Designing a minibinder against bifunctional protein PyrR

The target is bifunctional protein PyrR, with the sequence: MKTILNGKQLSITIDRLCHQLIENHLQFEQTVLIGLQPRGIFLSDRIYNTLRKLLPDAKIQYGKLDITFYRDDFNKGKGLHVPNETSIEFSIENKKVILIDDVLYTGRTIRSALDAMLDFGRPASVELLTLIDRRFSRQLPIQPDYTGRTIDAFISQKVKVLWEERDGKDEVILVD

The starting design is a 64-residue minibinder: MSAASYILMVSFQFWKQTPKEVEEVEAIENPEERLKALKKVFKRFLKKQGLSNDPYLRKFLAEF

Computed backbone of the complex, before any changes:
């Protein structure tokens, strides 16, 4: 087990990502945030709350997207998929959408998110924010717009993102 | 539009228009072989779209 980001480093990284978003989106007047269920929403909650503190007068639209029925492995006979709740109470039509997930690995989650998102409208653009980018294992030709930390891990290793509200501490670890 | 956002849009068209080739790439277990196969299929798609010389896509593929 190796620590990639401890709790302090994770907090600083999230603050940096928020400032990068502000640099590009200012008051978020034409920009919406969408966190991906089930695990990306812990990151997107932190980003949203930090942005609200940094921009108290901005009306930032924030939603959560479940992709259970858009995953390409849905019908492969693996156990039951438990759907999560989608909560998008606004139009994404002609908006800049920031998709937020905690780990970018193969890119399958992002493909499913784009398919699911088109049920809610046609965005003007889509940007991708990830806390951890695991390069060189893609099944799809993509890269993030905003990256917390880039890692190159062996195929046998797993990245785990721990959150205080779920796991009792904020930490990013690499597990053999 | 950022370079990464543009690449994401092109990739969305790629997997929507070539679902069988994408599925075949996804079935490759070895990540190095999968990435090599992915680049080959994506380059073929870009050629069909007239995008072989797009500077953002060329830079992306060189680094990918």
């Amino acid at each position: 087990m190796k620590t990639i980001l401890n709790g302090k480093q994770l907090s600083i990284t999230i603050d940096r990502l928020c400032h990068q978003l502000i640099e590009n989106h200012l008051q978020f007047e034409q920009t919406v945030l969408i966190g991906l269920q089930p695990r990306g929403i812990f990151l997107s909650d932190r980003i949203y709350n930090t942005l609200r503190k940094l921009l108290p007068d901005a009306k930032i639209q924030y939603g959560k997207l479940d992709i259970t029925f858009y995953r390409d492995d849905f019908n492969k006979g693996k156990g039951l998929h438990v759907p999560n709740e989608t909560s998008i109470e606004f139009s994404i039509e002609n908006k800049k959408v920031i998709l937020i997930d905690d780990v970018l690995y193969t890119g399958r989650t992002i493909r499913s998110a784009l398919d699911a998102m088109l049920d809610f409208g046609r965005p003007a653009s889509v940007e991708l924010l990830t806390l951890i980018d695991r390069r060189f294992s893609r099944q799809l030709p993509i890269q993030p717009d905003y990256t917390g930390r880039t890692i190159d891990a062996f195929i046998s290793q797993k990245v785990k993102v721990l959150w205080e509200e779920r796991d009792g501490k904020d930490e990013v670890i690499l597990v053999d | 539009m950022s370079a990464a956002s543009y690449i994401l849009m092109v990739s969305f068209q790629f997997w929507k228009q070539t679902p069988k080739e994408v599925e075949e790439v996804e079935a490759i277990e070895n990540p190095e072989e999968r990435l090599k196969a992915l680049k080959k299929v994506f380059k073929r798609f870009l050629k069909k779209q007239g995008l072989s010389n797009d500077p953002y896509l060329r830079k992306f593929l060189a680094e990918f």

The structures and binding effects described here may be plausible, but all are computed predictions and none is a measurement.

Round 1. The binder takes three mutations: E to D at position 23 and E to L at position 26, both in helix 2, and L to R at position 35 in helix 3. E23 has no lasting contact, E26 forms a salt bridge with target R111 and rests on Q139, and L35 lies against target F136. With these mutations, interaction with the target is predicted to be favoured, and the variant becomes the baseline. D23 takes over the salt bridge to R111. L26 lies against target Q139 and L140 and makes a backbone hydrogen bond to R108, while R35 hydrogen-bonds to the backbone of F136. Elsewhere, binder F64 gains target L140, binder R34 loses its hydrogen bond to target S137, and binder L38 leaves target R138 and Q139. Moving the acid probably frees position 26 for nonpolar packing while keeping R111 paired, though no single mutation can be credited.

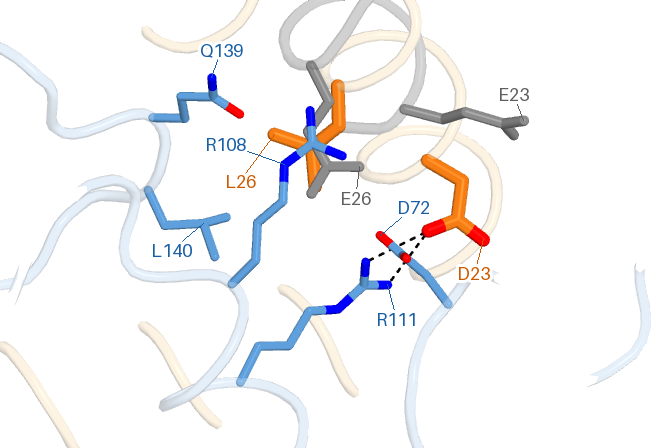
E to L at position 26 and E to D at position 23 are shown near target R108, R111, Q139 and L140, with old side chains gray, new ones orange and target residues blue. Dashes in these pictures mark polar contacts in a single prediction; the text goes by what most predictions agree on, which may be fewer bonds.

Round 2. The mutation is F to L at position 12 in helix 1, where the ring sits against L114 and L118 on a target helix. Following this change, predicted binding is sharply reduced, and the baseline stays. The variant has no reliable bound arrangement, so there are no new contacts to read. Leucine is also hydrophobic, which suggests that this patch needs the size or flat face of an aromatic ring.

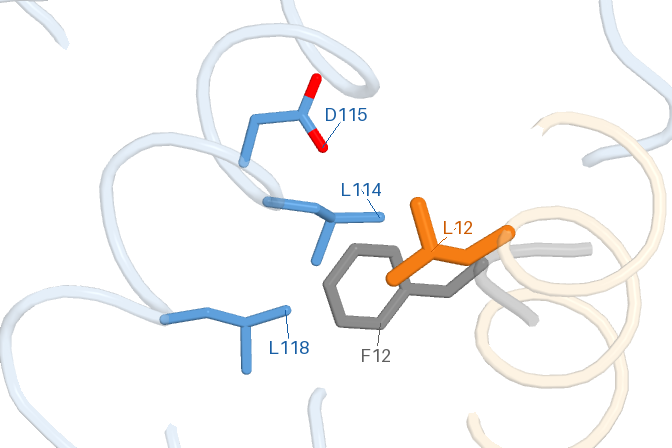
F to L at position 12 is shown with target L114, D115 and L118.

Round 3. The mutations are D to A at position 23, R to G at position 35 and F to V at position 60 in helix 4. D23 pairs with target R111, R35 bonds to the backbone of target F136, and F60 covers target loop residues P141, I142 and Q143. The variant likely binds far more loosely than the baseline and is set aside. Its position on the target is uncertain. Alanine cannot form the salt bridge, glycine tends to destabilise helices, and valine covers less surface than phenylalanine, so any of them could contribute.

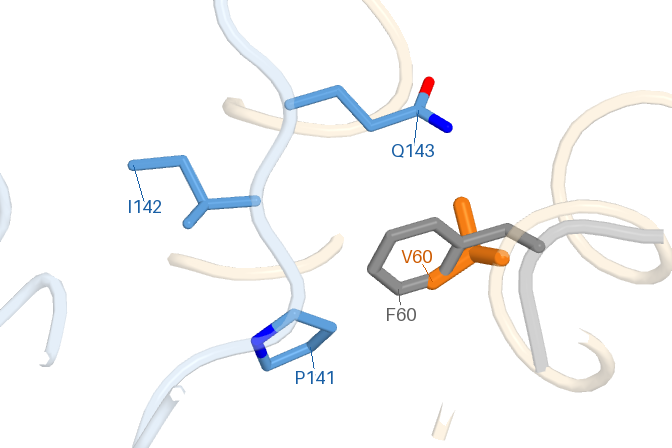
F to V at position 60 is shown with target P141, I142 and Q143.

Round 4. Helix 1 receives I to Y at position 7 and W to N at position 15. I7 only grazes target P141 and Q143, whereas W15 nestles against target R111, L114, L140 and I142. This variant is expected to lose much of its affinity and is dropped. No dependable complex emerges. A small polar amide may be poorly suited to the largely nonpolar surroundings of position 15, but the bulkier tyrosine at position 7 could also be responsible.

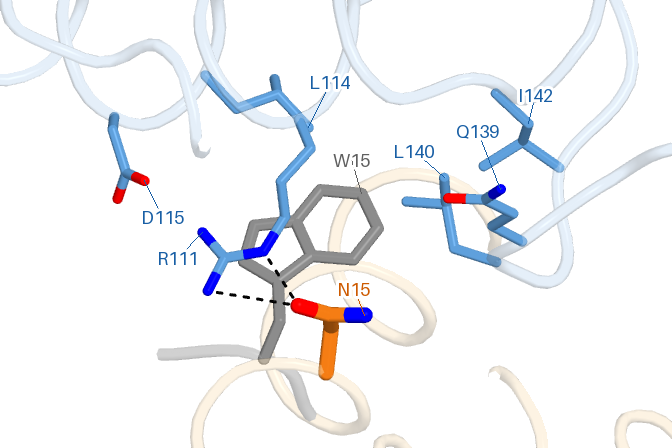
W to N at position 15 is shown with target R111, L114, L140 and I142.

Round 5. The mutations, both in helix 1, are M to L at position 9 and K to E at position 16. M9 touches V126 on a target strand, and K16 forms a salt bridge with target D115. In the model, the pair seems to hurt binding badly, so the baseline is kept. The variant cannot be placed with confidence. Glutamate would face D115 with the same charge, a plausible source of repulsion, although the effect of the branched leucine cannot be separated out.

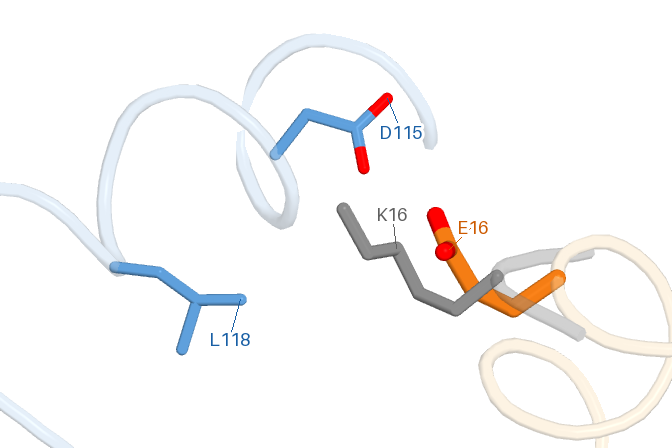
K to E at position 16 is shown with target D115 and L118.

Round 6. The mutation is S to L at position 5, early in helix 1. S5 hydrogen-bonds to the backbone of target V126 and uses its own backbone to bond to target D145. As modelled, the change appears to impair binding severely, and it is not kept. No trustworthy binding geometry is found. An exposed backbone group on a strand suits a small polar partner, and leucine probably fails by both removing the hydroxyl and adding bulk.

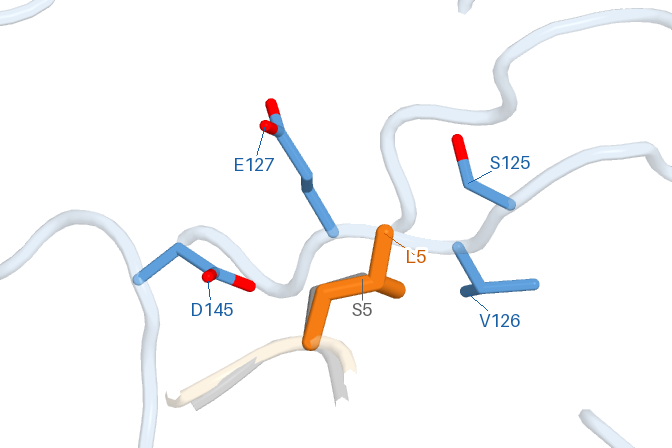
S to L at position 5, overlaid on the baseline's pose, is shown with target S125, V126, E127 and D145.

Round 7. The mutations are S to V at position 5 and S to L at position 11, also in helix 1. S5 bonds to target V126 and D145, while S11 rests on target P141 and hydrogen-bonds to its backbone. With this pair, interaction is predicted to be strongly disfavoured, and the baseline holds. The placement is again unresolved. Valine is smaller than leucine but equally lacks a hydroxyl, which fits the reading of round 6. With both serines gone, however, this round cannot apportion the loss.

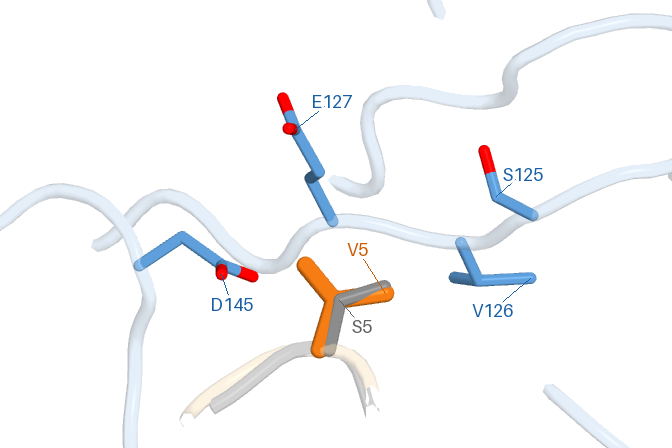
S to V at position 5, overlaid on the baseline's pose, is shown with target S125, V126, E127 and D145.

Round 8. The mutation is W to V at position 15, where the tryptophan contacts target R111, L114, L140 and I142. Following the substitution, predicted binding is essentially unaltered, and the baseline keeps W15. V15 still meets R111 and L140 but no longer reaches L114 or I142. Binder D23 loses its salt bridge, and binder L26 loses its bond to target R108 and its contact with L140. In exchange, binder F12, R35 and L38 settle against target D115, F136 and Q139, respectively. These shifts may offset one another. Tryptophan itself seems dispensable, so if the asparagine mattered in round 4, polarity is a likelier cause than size.

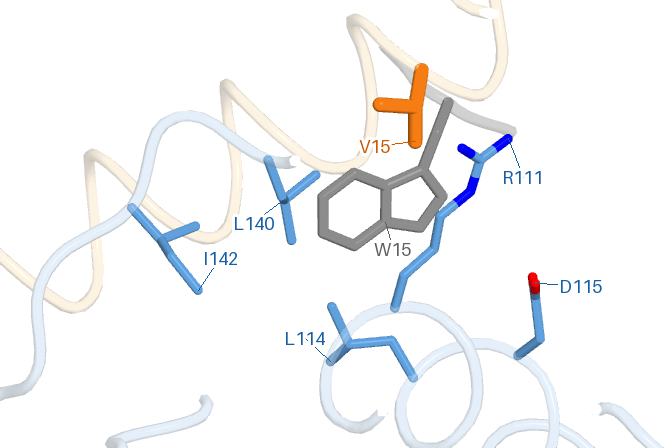
W to V at position 15 is shown with target R111, L114, L140 and I142.

Round 9. The mutations are A to L at position 4, F to M at position 12 and L to F at position 26. A4, in helix 1, sits against target Q143 and D145, and F12 against target L114 and L118. L26 contacts target Q139 and L140 and bonds through its backbone to R108. The variant is likely a much looser binder than the baseline and is discarded. It yields no convincing complex. Losing the ring at position 12 echoes round 2, but crowding at position 4 or 26 is also possible.

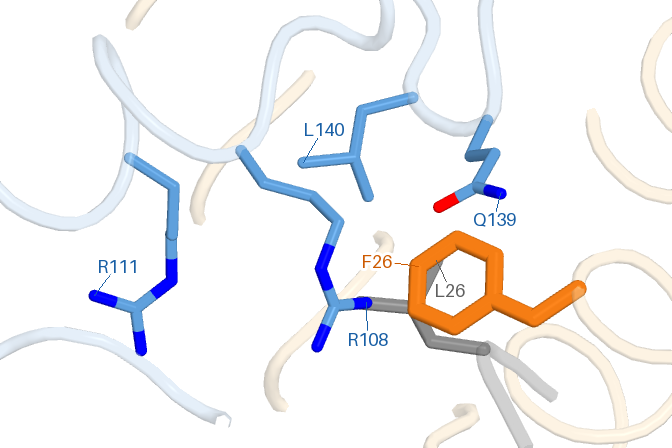
L to F at position 26 is shown with target R108, R111, Q139 and L140.

Round 10. The mutations are F to L at position 12 and F to A at position 64, the binder's last residue. F12 lies on target L114 and L118, and F64 on target loop residues R138, L140 and P141. The variant is expected to suffer a large loss of affinity, leaving the baseline in place. Its bound structure is uncertain. Because leucine at position 12 has this effect alone, the round says little about position 64.

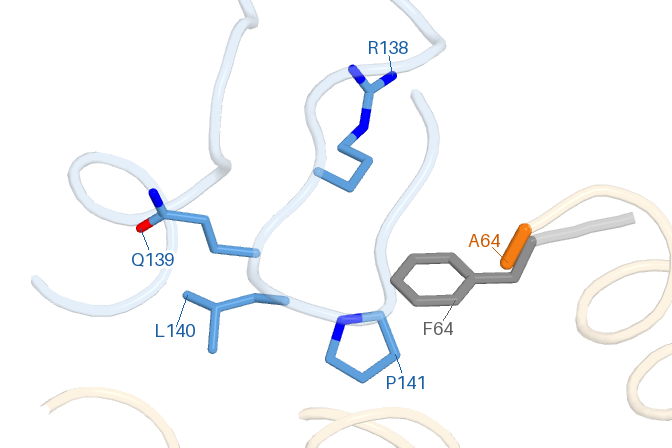
F to A at position 64 is shown with target R138, L140 and P141.

Round 11. The mutations are F to D at position 42 in helix 3 and F to L at position 64. Both rings touch target P141, and F64 also reaches R138 and L140. Together the changes seem to hurt predicted binding greatly and are not adopted. No reliable pose results. Aromatic faces stack well on proline, and this variant removes both rings while putting a charge at a nonpolar site. Aspartate might also disturb the binder's own fold.

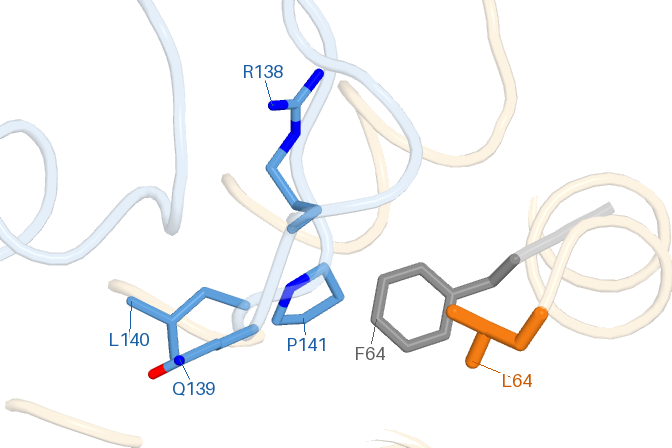
F to L at position 64, overlaid on the baseline's pose, is shown with target R138, L140 and P141.

Round 12. The mutations are F to W at position 12 and F to Y at position 42. F12 contacts target L114 and L118, and F42 contacts target P141. The modelled pair appears to enhance binding and becomes the new baseline. W12 keeps both leucines and extends to target M117 and P123, while Y42 stays on P141. A larger ring covering more hydrophobic surface would fit the poor showing of leucine and methionine at position 12. The tyrosine arrives at the same time, though, and may share the credit.

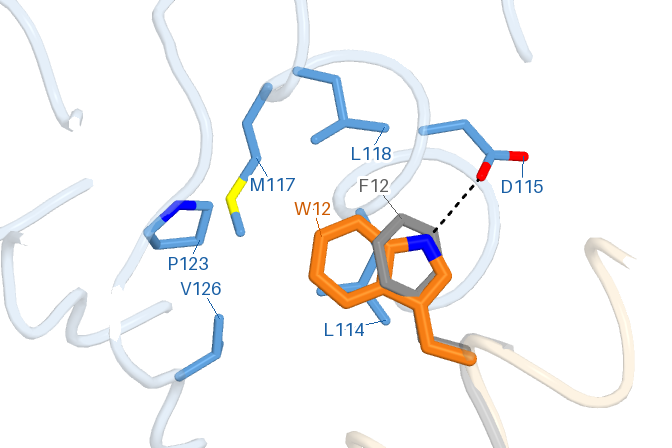
F to W at position 12 is shown with target L114, M117, L118 and P123.

Round 13. The mutations are S to Y at position 2, L to Y at position 8 and K to Y at position 16. S2, in the opening loop, hydrogen-bonds to target D145. L8, in helix 1, fits among target L114, V126, L128 and I142, and K16 now lies near the like-charged target R122. With these tyrosines, interaction is predicted to be heavily disfavoured, so the baseline remains. The variant has no well-defined position on the target. The hydrophobic site around position 8 may lack room for a ring and its hydroxyl, but that mutation is not tested alone.

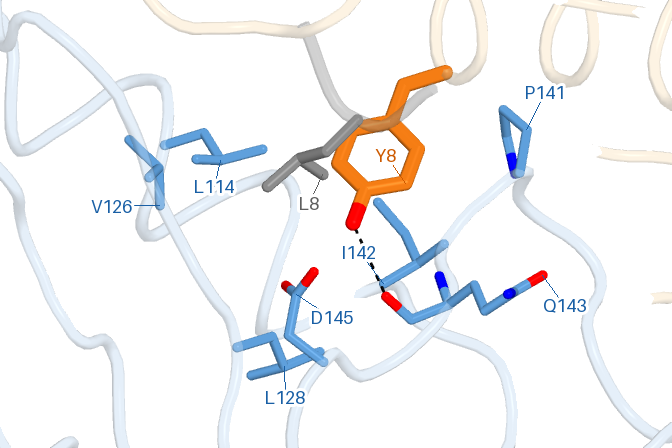
L to Y at position 8 is shown with target L114, V126, L128 and I142.

Round 14. The mutation is W to F at position 15, whose side chain touches target R111, L114, L140 and I142. Following this change, computed binding is enhanced, and the variant becomes the baseline. F15 keeps those partners and adds target P141. Binder V22 gains target R111, while binder L8 loses target L114 and binder F64 loses P141. Since valine only matches tryptophan, the site probably prefers an intermediate nonpolar shape, long enough to span the target's helix and loop yet compact enough to settle between them.

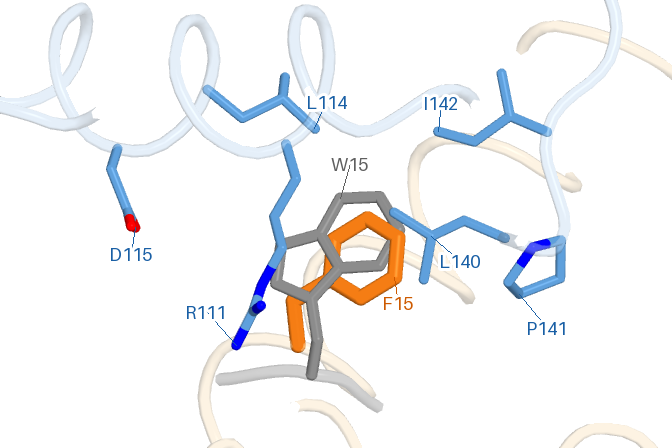
W to F at position 15 is shown with target R111, L114, L140, P141 and I142.

Round 15. The mutations are S to L at position 11 and Y to F at position 42. Both old residues rest on target P141, and S11 also hydrogen-bonds to its backbone. The variant likely binds much less tightly than the baseline and is not retained. L11 touches target P141 and I142 without the hydrogen bond, and F42 has no persistent contact. Binder F64 regains P141, but binder A4, F14 and F15 lose target Q143, P141 and L114, respectively. Leucine may be nudging helix 1 out of place, which would also fit round 7, although the lost tyrosine hydroxyl may contribute.

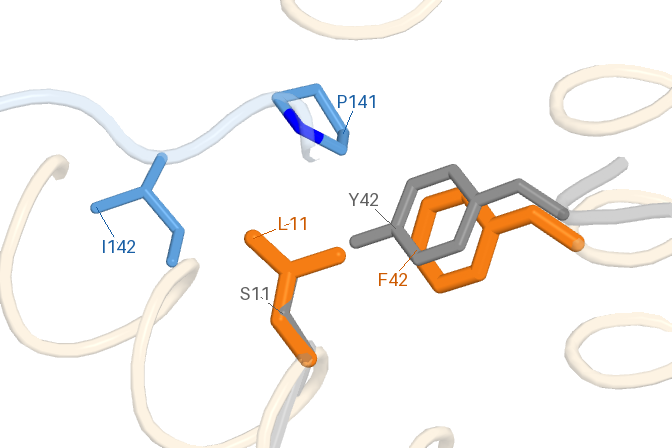
S to L at position 11 and Y to F at position 42 are shown with target P141 and I142.

Round 16. The mutations are R to N at position 34 and L to F at position 38, both in helix 3, and F to E at position 64. R34 lies against target Q139, L38 against target L140 and P141, and F64 against target R138 and L140. This variant is expected to lose considerable affinity, and the baseline stands. N34 scarcely reaches Q139, F38 keeps the leucine's partners, and E64 forms no stable contact, even with positively charged R138. Binder F60 also loses target I142. Thinner coverage of the target loop is a likely explanation, though it cannot be assigned to one mutation.

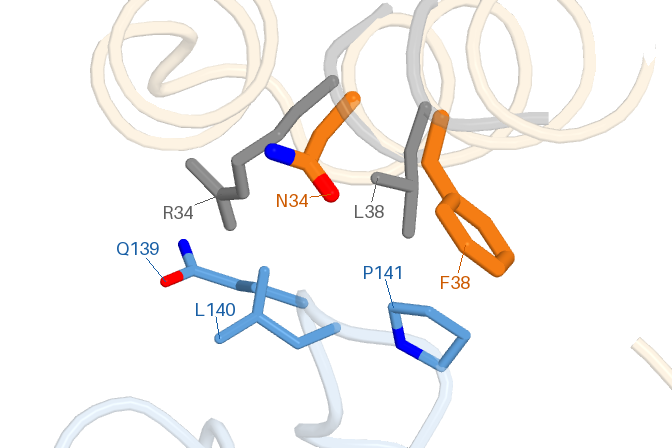
L to F at position 38 and R to N at position 34 are shown with target Q139, L140 and P141.

The best design overall comes from round 14 and carries W12, F15, D23, L26, R35 and Y42. It has a confidently modelled interface and is predicted to bind far better than the start. Its sequence is: MSAASYILMVSWQFFKQTPKEVDEVLAIENPEERRKALKKVYKRFLKKQGLSNDPYLRKFLAEF

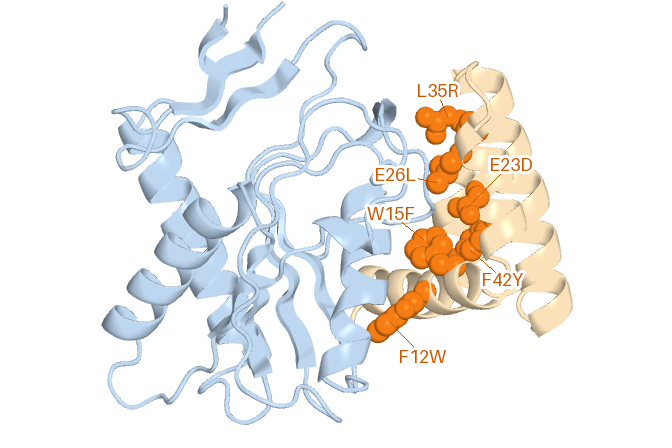
The whole final complex is shown with the target pale blue, the binder pale orange and side chains that differ from the start as orange spheres.

The predictions favour a binder whose first helix covers the target's hydrophobic surface with well-fitted side chains. Binder position 12 does best with a large aromatic against target L114, M117, L118 and P123, and position 15 with phenylalanine between target R111, L114 and the L140 to I142 loop. Binder L8 and M9 extend this packing to target V126. Serines at binder positions 5 and 11 supply hydrogen bonds to the backbone of target V126 and P141, while binder S2 bonds to target D145.

Around the target's R138 to Q143 loop, the predictions favour keeping binder F14, L38, Y42, F60 and F64, with L26 alongside and an acid at position 23 facing target R111. Much of this support comes from combined mutations or from contacts alone, so it is less certain. The clearest things to avoid are leucine at position 5 or 12. More tentatively, the predictions argue against losing the serine at position 11, adding bulk at position 4 or 8, placing a polar residue at position 15, and introducing acids at positions 16, 42 or 64.